Target, a YmaF family protein from Eubacteriales: MPMPDGQHVHFFSGETSYEYGHLHRYQGYTGPAVGQGLAHTHRIRVITTVELGHDHLIDVETGPGIATAGGHVHEFRGVTSISGRPPHSHRFRNVTGPPIPTMYGQAQDAGTQE

Starting design, an 85-residue minibinder: MSLEEFKRLVRRVAREGERNPAAEQAMIKFLFSFYQNHNLVDLPREERRRALREVIRFAEEMERRAGRRMGRFYREQREFLRALL

Structure prediction before any mutation:
Amino acid sequence: MPMPDGQHVHFFSGETSYEYGHLHRYQGYTGPAVGQGLAHTHRIRVITTVELGHDHLIDVETGPGIATAGGHVHEFRGVTSISGRPPHSHRFRNVTGPPIPTMYGQAQDAGTQE
Amino acid sequence: MSLEEFKRLVRRVAREGERNPAAEQAMIKFLFSFYQNHNLVDLPREERRRALREVIRFAEEMERRAGRRMGRFYREQREFLRALL
């Protein structure tokens, strides 16, 4: 499965583990690809929903690309920042959606402007 | 991306996507999530909350202007955004 030309990101979403009587939801888009070929990774940095008066930060690097029919995806997992009362964290593990190119508008201006 | 550029893009997609509702929803979801992630996540809490309220107000405007299908979609975006406050 060939990698897309240029930079790309992935949509992600999910729920954290259930801890202390609640869980948090999260969603967003990764940062741009870092590295080469299918083995590249992305940064996931997002703040969860506010539940019971607090939220958490998710800030992890994905695993390498996993080839799929739609291009590739990435697994991600980790532990949130500590927050809430009592102080606690949640675990998360999920897979991103397929790649989304980030090439809006710029390629058409390159090489034709004097 | 500025807030005004984000709004302009969403409005353009909404205007042009009438015949393909799944593609319209996917692109608008991308724009909302991308703007929130790219522009807001690293702001100090109070600045982020103020900016989120502006995005929520915009989603409310789009919900009011939309038909039933897209109205439900914009309501879902608004509700998720409010859960970040």
């Amino acid at each position: 499965m060939p990698m897309p030309d240029g930079q790309h990101v992935h949509f992600f979403s999910g729920e954290t583990s259930y801890e202390y009587g609640h869980l948090h939801r999260y969603q967003g888009y990764t940062g741009p690809a870092v590295g080469q070929g299918l083995a590249h990774t992305h940064r996931i940095r997002v703040i969860t929903t506010v539940e019971l008066g607090h939220d958490h930060l998710i800030d992890v690097e994905t695993g390498p690309g996993i080839a799929t029919a739609g291009g590739h995806v990435h697994e991600f997992r980790g532990v949130t920042s500590i927050s809430g009362r009592p102080p606690h964290s949640h675990r998360f593990r999920n897979v991103t959606g397929p790649p989304i190119p980030t090439m809006y508008g710029q390629a058409q201006d390159a090489g034709t402007q004097e | 991306m500025s807030l005004e550029e984000f709004k302009r893009l969403v409005r353009r997609v909404a205007r042009e996507g009438e015949r393909n509702p799944a593609a319209e929803q996917a692109m608008i979801k991308f724009l909302f999530s991308f703007y929130q992630n790219h522009n807001l996540v690293d702001l100090p809490r109070e600045e982020r909350r103020r900016a989120l309220r502006e995005v929520i107000r915009f989603a409310e405007e789009m919900e009011r202007r939309a038909g039933r299908r897209m109205g439900r979609f914009y309501r879902e975006q608004r509700e998720f955004l409010r859960a970040l406050l």

The site lay across the target's strands and adjoining loops. In the starting design, the binder's second helix rested against target V9, F11, Y29 and Y104. The following loop and third helix met target R45, V46, I47 and D55, while the fourth helix covered target Q27, T49 and V50. All structures and effects described here were computed, and none has been confirmed by experiment.

## Variant 1: M27R

M27R, in the binder's second helix, was predicted to boost binding. Neither methionine nor arginine held a lasting contact with the target, so the contacts did not explain the gain. A charged side chain may simply have suited an exposed position better. The substitution was carried forward.

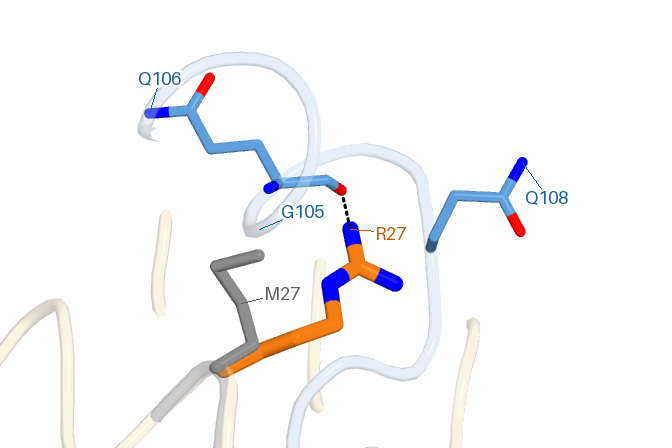
M27R near target G105, Q106 and Q108, with the old binder laid onto the new pose, the old side chain in gray, the new one in orange and target residues in blue. Throughout, dashed lines are the polar contacts of just the one model drawn; some don't hold up in repeat predictions, and the text doesn't count them.

## Variant 2: K29W

The predicted effect of K29W was strongly negative. Binder K29, also in the second helix, had lain against target F11, but with tryptophan the complex could not be placed reliably. A rigid double ring may have been too bulky for a space that a slender, flexible chain could occupy.

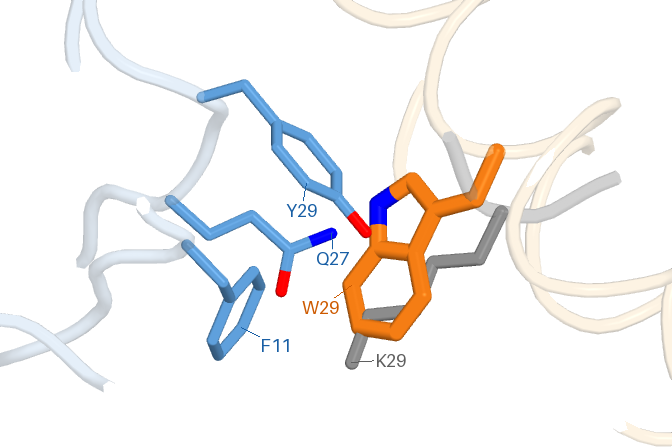
K29W with target F11, Q27 and Y29.

## Variant 3: N37D

N37D was predicted to diminish binding. The asparagine, late in the second helix, had hydrogen-bonded to the backbone of target Y29. Aspartate only grazed target Y29, R45 and V46, the binder shifted, and binder V41 lost touch with target V46. Although similar in shape, aspartate lacks the amide's ability to donate a hydrogen bond and is costlier to shield from water, either of which could have mattered.

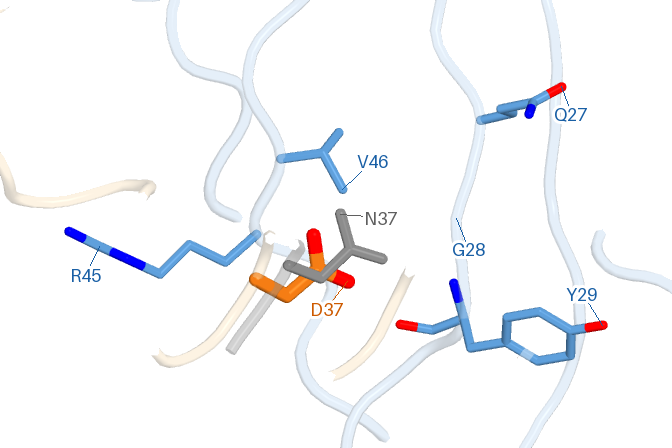
N37D with target Q27, G28, Y29, R45 and V46.

## Variant 4: R27L

For R27L, the predicted effect was negative. Like arginine, leucine made no consistent contact with the target, although the binder changed position. The contacts offered no direct explanation, but arginine had now outperformed two nonpolar residues, consistent with a preference for polarity here.

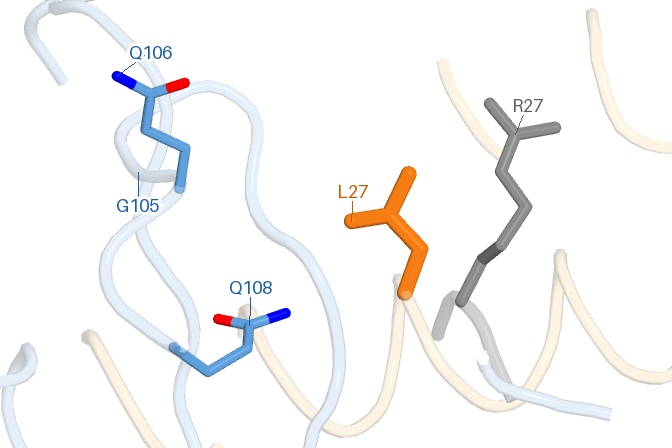
R27L near target G105, Q106 and Q108.

## Variant 5: F30Q

F30Q, in the middle of the second helix, had a positive predicted effect. Phenylalanine had touched target V9 and Y29. Glutamine kept those contacts, reached target T102 and M103, and formed hydrogen bonds with T102 and the backbone of P101 and M103. Its amide can both donate and accept, which probably suited a loop with backbone groups available for pairing.

Elsewhere, binder M1 met target Y104, binder R27 met target M103, and binder S33 gained a hydrogen bond to the backbone of target Y29. Binder V41 lost its contact with target V46. The best design so far became M27R + F30Q.

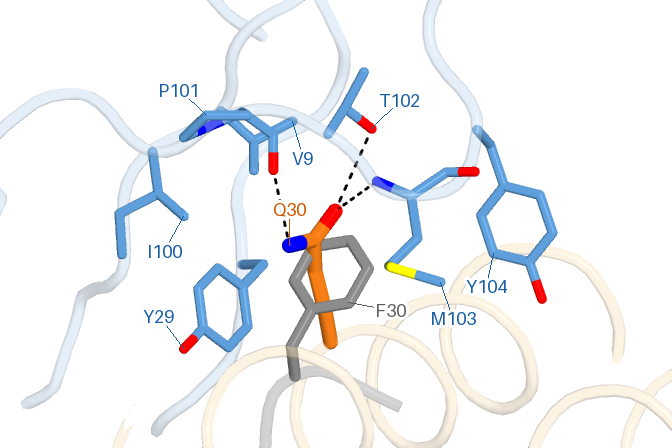
F30Q with target V9, Y29 and the stretch from I100 to Y104.

## Variant 6: Q30L

Q30L was predicted to diminish binding sharply. Leucine still touched target Y29 and M103, but it gave up V9, T102 and all of glutamine's hydrogen bonds. Binder M1, K29 and L31 also lost contacts, although binder V41 regained target V46. A hydrocarbon of roughly the same size apparently could not stand in for the amide.

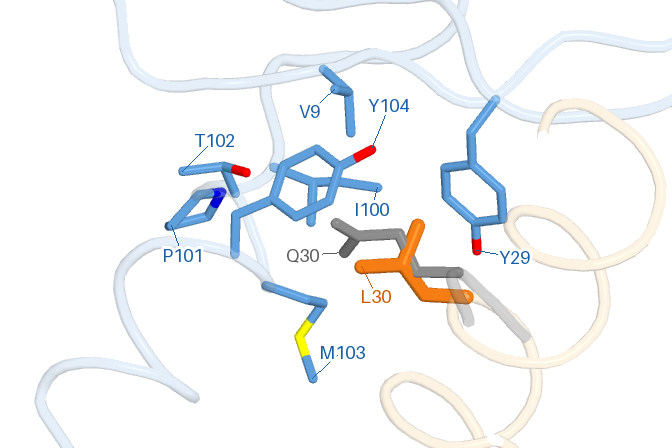
Q30L with target V9, Y29 and the stretch from I100 to Y104.

## Variant 7: Q30I

With Q30I, the predicted effect was strongly negative. Of glutamine's partners, isoleucine retained only target Y29. Binder R27 and L31 also came away from target M103, and binder M1 from target Y104. Phenylalanine, leucine and isoleucine differ in shape, yet all fared worse than glutamine, pointing to hydrogen bonding with the target loop as the likely advantage.

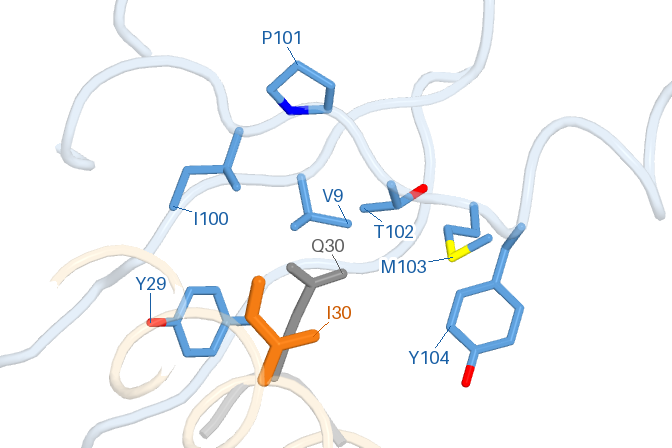
Q30I with target V9, Y29 and the stretch from I100 to Y104.

## Variant 8: F34A

F34A was predicted to diminish binding. One helical turn beyond binder Q30, the phenylalanine had nestled against target V9 and Y104, and alanine maintained neither contact. Binder M1 also left target Y104, and binder N37 lost its hydrogen bond to the backbone of target Y29. Removing the ring probably left a nonpolar patch uncovered.

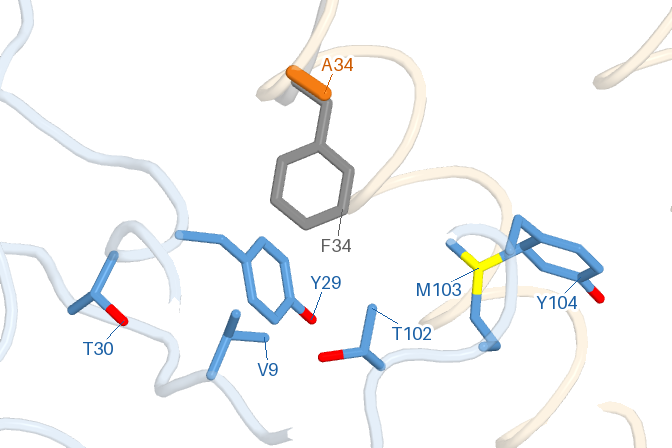
F34A with target V9, Y29, T30, T102, M103 and Y104.

## Variant 9: L84Y

L84Y, at the end of the fourth helix, had a negative predicted effect. Leucine had rested on target T49, whereas tyrosine spread across I47, T48 and T49, and binder N37 picked up target V46. However, binder M1, Q30 and S33 lost contacts with target Y104, V9 and G28, respectively. The larger ring may have improved local coverage at the expense of the fit elsewhere.

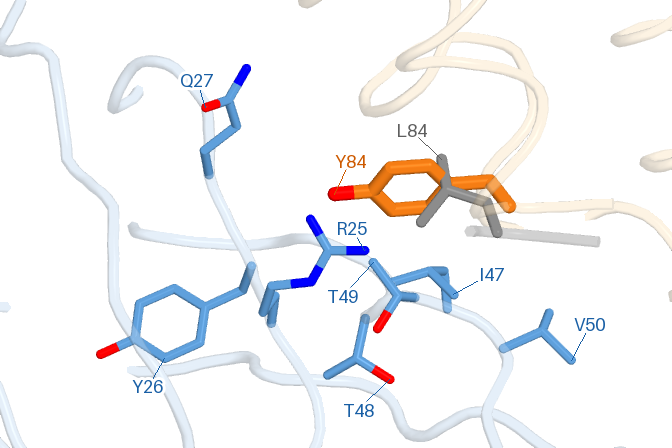
L84Y with target R25 to Q27 and I47 to V50.

## Variant 10: L84N

A large drop in binding was predicted for L84N. In place of leucine's contact with target T49, asparagine only brushed the stretch from I47 to V50. Binder N37 gained target V46 but lost its hydrogen bond to the backbone of target Y29. Threonine has a methyl group as well as a hydroxyl, and this surface seemed to favor nonpolar packing over a short amide.

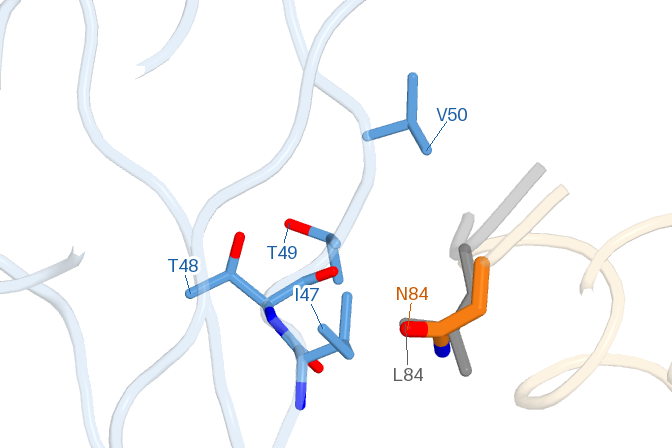
L84N with target I47, T48, T49 and V50.

## Variant 11: R45Q

R45Q, in the binder's third helix, left predicted binding essentially unchanged. This arginine had formed a salt bridge with target D55 in the starting design, but in the best design so far it only skimmed target V50, G53 and D55. Glutamine made no persistent contact, and there was apparently little to lose. Arginine was retained.

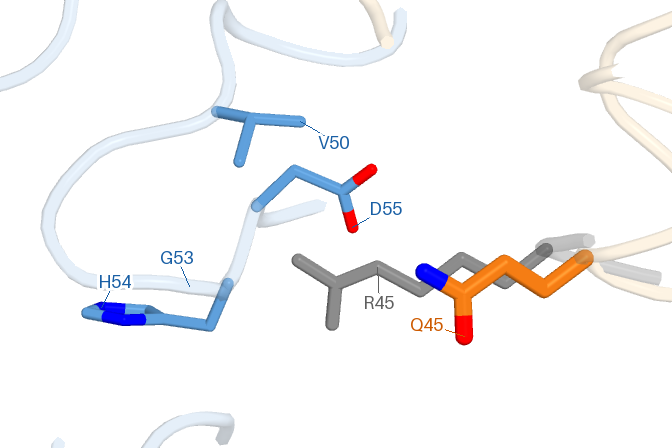
Binder R45Q with target V50, G53, H54 and D55.

## Variant 12: L84P

The predicted effect of L84P was strongly negative. Where leucine had sat against target T49, proline yielded no dependable model of the complex. Proline lacks the backbone NH needed for helical hydrogen bonding. It may have distorted the end of the helix, where neighboring binder A83 paired its backbone with that of target V50.

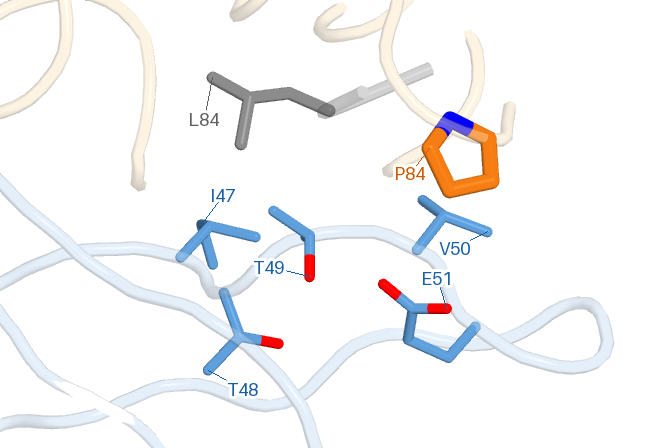
L84P with target I47 to E51, the variant laid onto the earlier design's pose.

## Variant 13: S33A

S33A, in the second helix, was predicted to diminish binding greatly. Serine had fitted against target G28 and Y29 and hydrogen-bonded to the Y29 backbone, while alanine kept only G28. Binder K29 also lost target Y29, and binder Q30 lost target V9 and its bond to the P101 backbone, although binder V41 gained target V46. The two side chains differ only by a hydroxyl, which suggested that this small group helped align the helix for its neighbors.

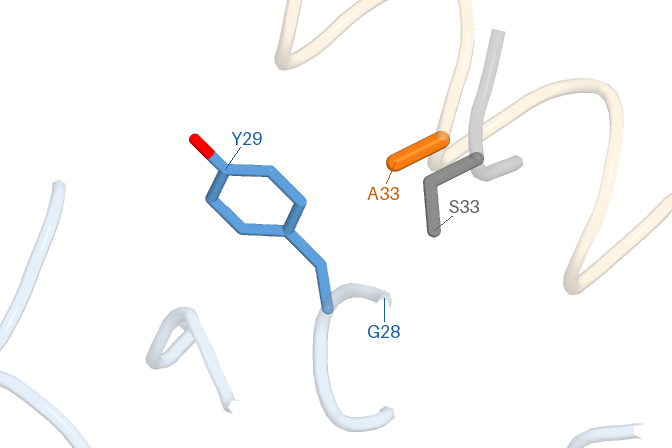
S33A with target G28 and Y29.

## Variant 14: H38E

H38E, near the end of the second helix, was predicted to boost binding. Histidine had made no sustained contact, whereas glutamate lay against target Y104 and hydrogen-bonded to it. A carboxylate on a flexible arm is a natural partner for a tyrosine hydroxyl, a plausible source of the gain.

Binder L9 also met target A107, and binder F34 met target M103. The improvement came despite binder M1 leaving target Y104 and the loss of hydrogen bonds from binder Q30 to target T102 and from binder N37 to the target Y29 backbone. The best design so far became M27R + F30Q + H38E.

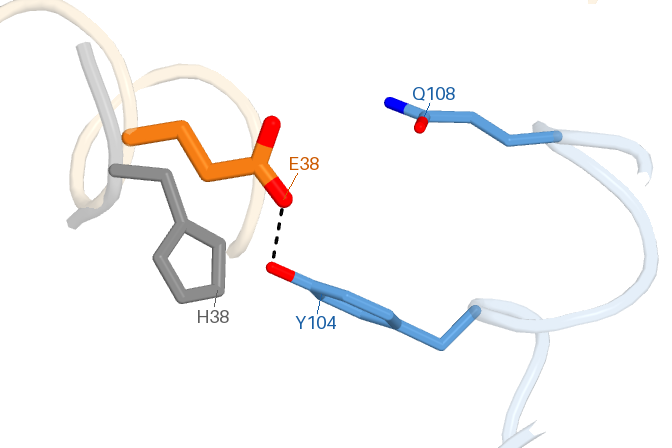
H38E with target Y104 and Q108.

## Variant 15: K29E

For K29E, the predicted effect was neutral. Like lysine, glutamate lay against target F11 and Y29, and it added a hydrogen bond to Y29 without a clear benefit. Since reversing the charge was tolerated and tryptophan was not, a slim, flexible shape probably mattered more than charge. Lysine stayed.

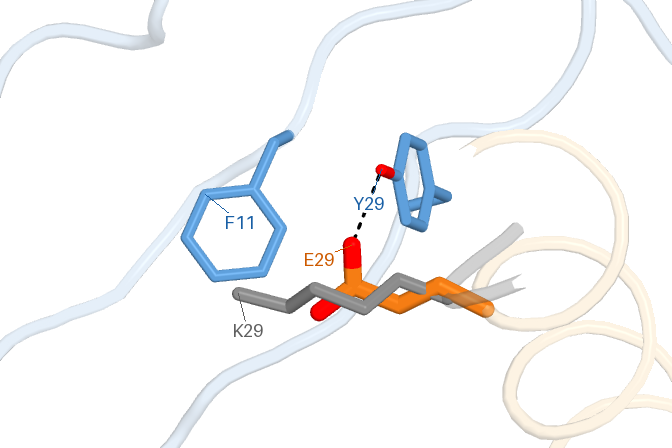
K29E with target F11 and Y29.

## Variant 16: V41E

V41E was predicted to diminish binding severely. The valine, in the loop after the second helix, had been tucked against target R45 and I47. With glutamate, no trustworthy arrangement of the complex emerged. A nearby arginine might seem to invite an acid, but valine had probably used its hydrocarbon stem, together with I47, as a nonpolar seat unsuited to a charge.

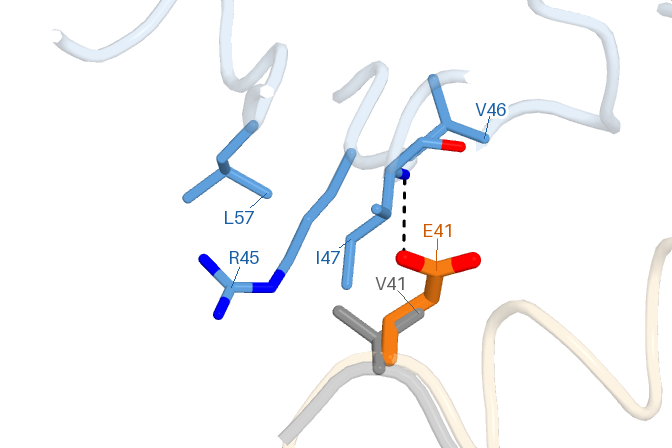
V41E with target R45, V46, I47 and L57.

## Variant 17: F34M

F34M made no appreciable difference to predicted binding. Phenylalanine had touched target V9, M103 and Y104, and methionine kept M103 and Y104. Taken with the earlier loss from alanine, this suggested that the position needed nonpolar bulk but not necessarily a ring. Phenylalanine was kept.

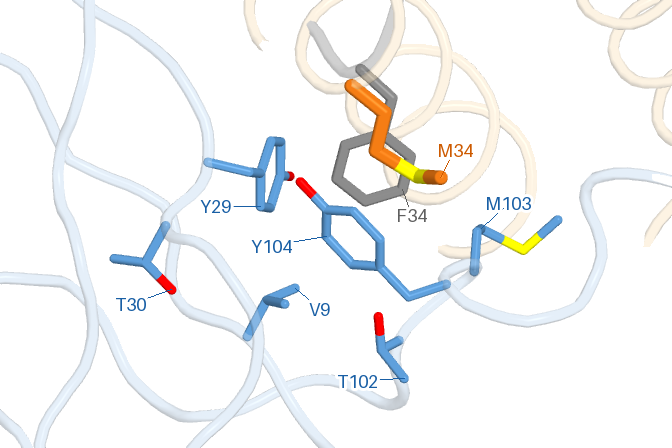
F34M with target V9, Y29, T30, T102, M103 and Y104.

## The final design

The best design overall was M27R + F30Q + H38E: MSLEEFKRLVRRVAREGERNPAAEQARIKQLFSFYQNENLVDLPREERRRALREVIRFAEEMERRAGRRMGRFYREQREFLRALL

It was predicted to bind far better than the starting design, and its interface was modelled with confidence. In that model, binder R27 touched target M103 and hydrogen-bonded to target Q106, while binder N37 bonded to the backbone of target R45.

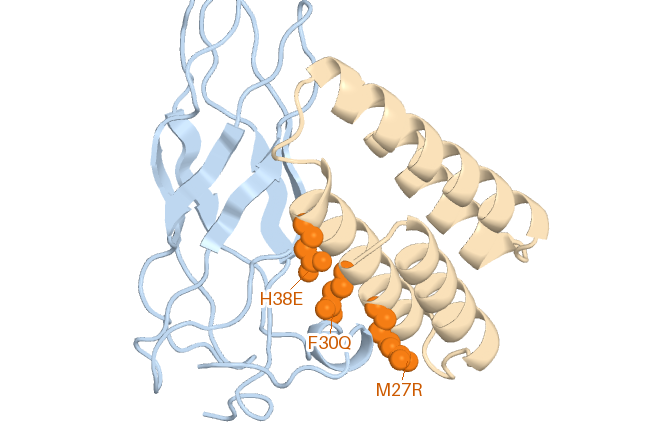
The whole final complex, with the target in pale blue, the binder in pale orange and the side chains that differ from the start as orange spheres.

## What the target wanted from a binder

The predictions favored a second helix with well-placed polar groups: glutamine at binder position 30 for the backbone of target P101 and M103, serine at 33 for the backbone of target Y29, and glutamate at 38 for target Y104. They also preferred asparagine to aspartate at 37, and arginine to methionine or leucine at 27.

Around these, they favored a large nonpolar side chain at binder position 34 against target M103 and Y104, valine at 41 against target R45 and I47, and leucine at 84 against target T49. Binder position 29 accepted a flexible chain of either charge, and 45 tolerated glutamine. The final interface also included salt bridges from binder D42 to target R45 and from binder R48 to target D55, along with contacts from binder F80 and A83 around target T49, although no variant tested those positions.

The predictions argued most strongly against tryptophan at binder position 29, leucine or isoleucine at 30, removal of the hydroxyl at 33, glutamate at 41, and asparagine or proline at 84. Alanine at 34 and tyrosine at 84 were also disfavored. Extra local contacts were not enough on their own, and the favored side chains matched the chemistry of the facing surface while leaving most of the interface in place.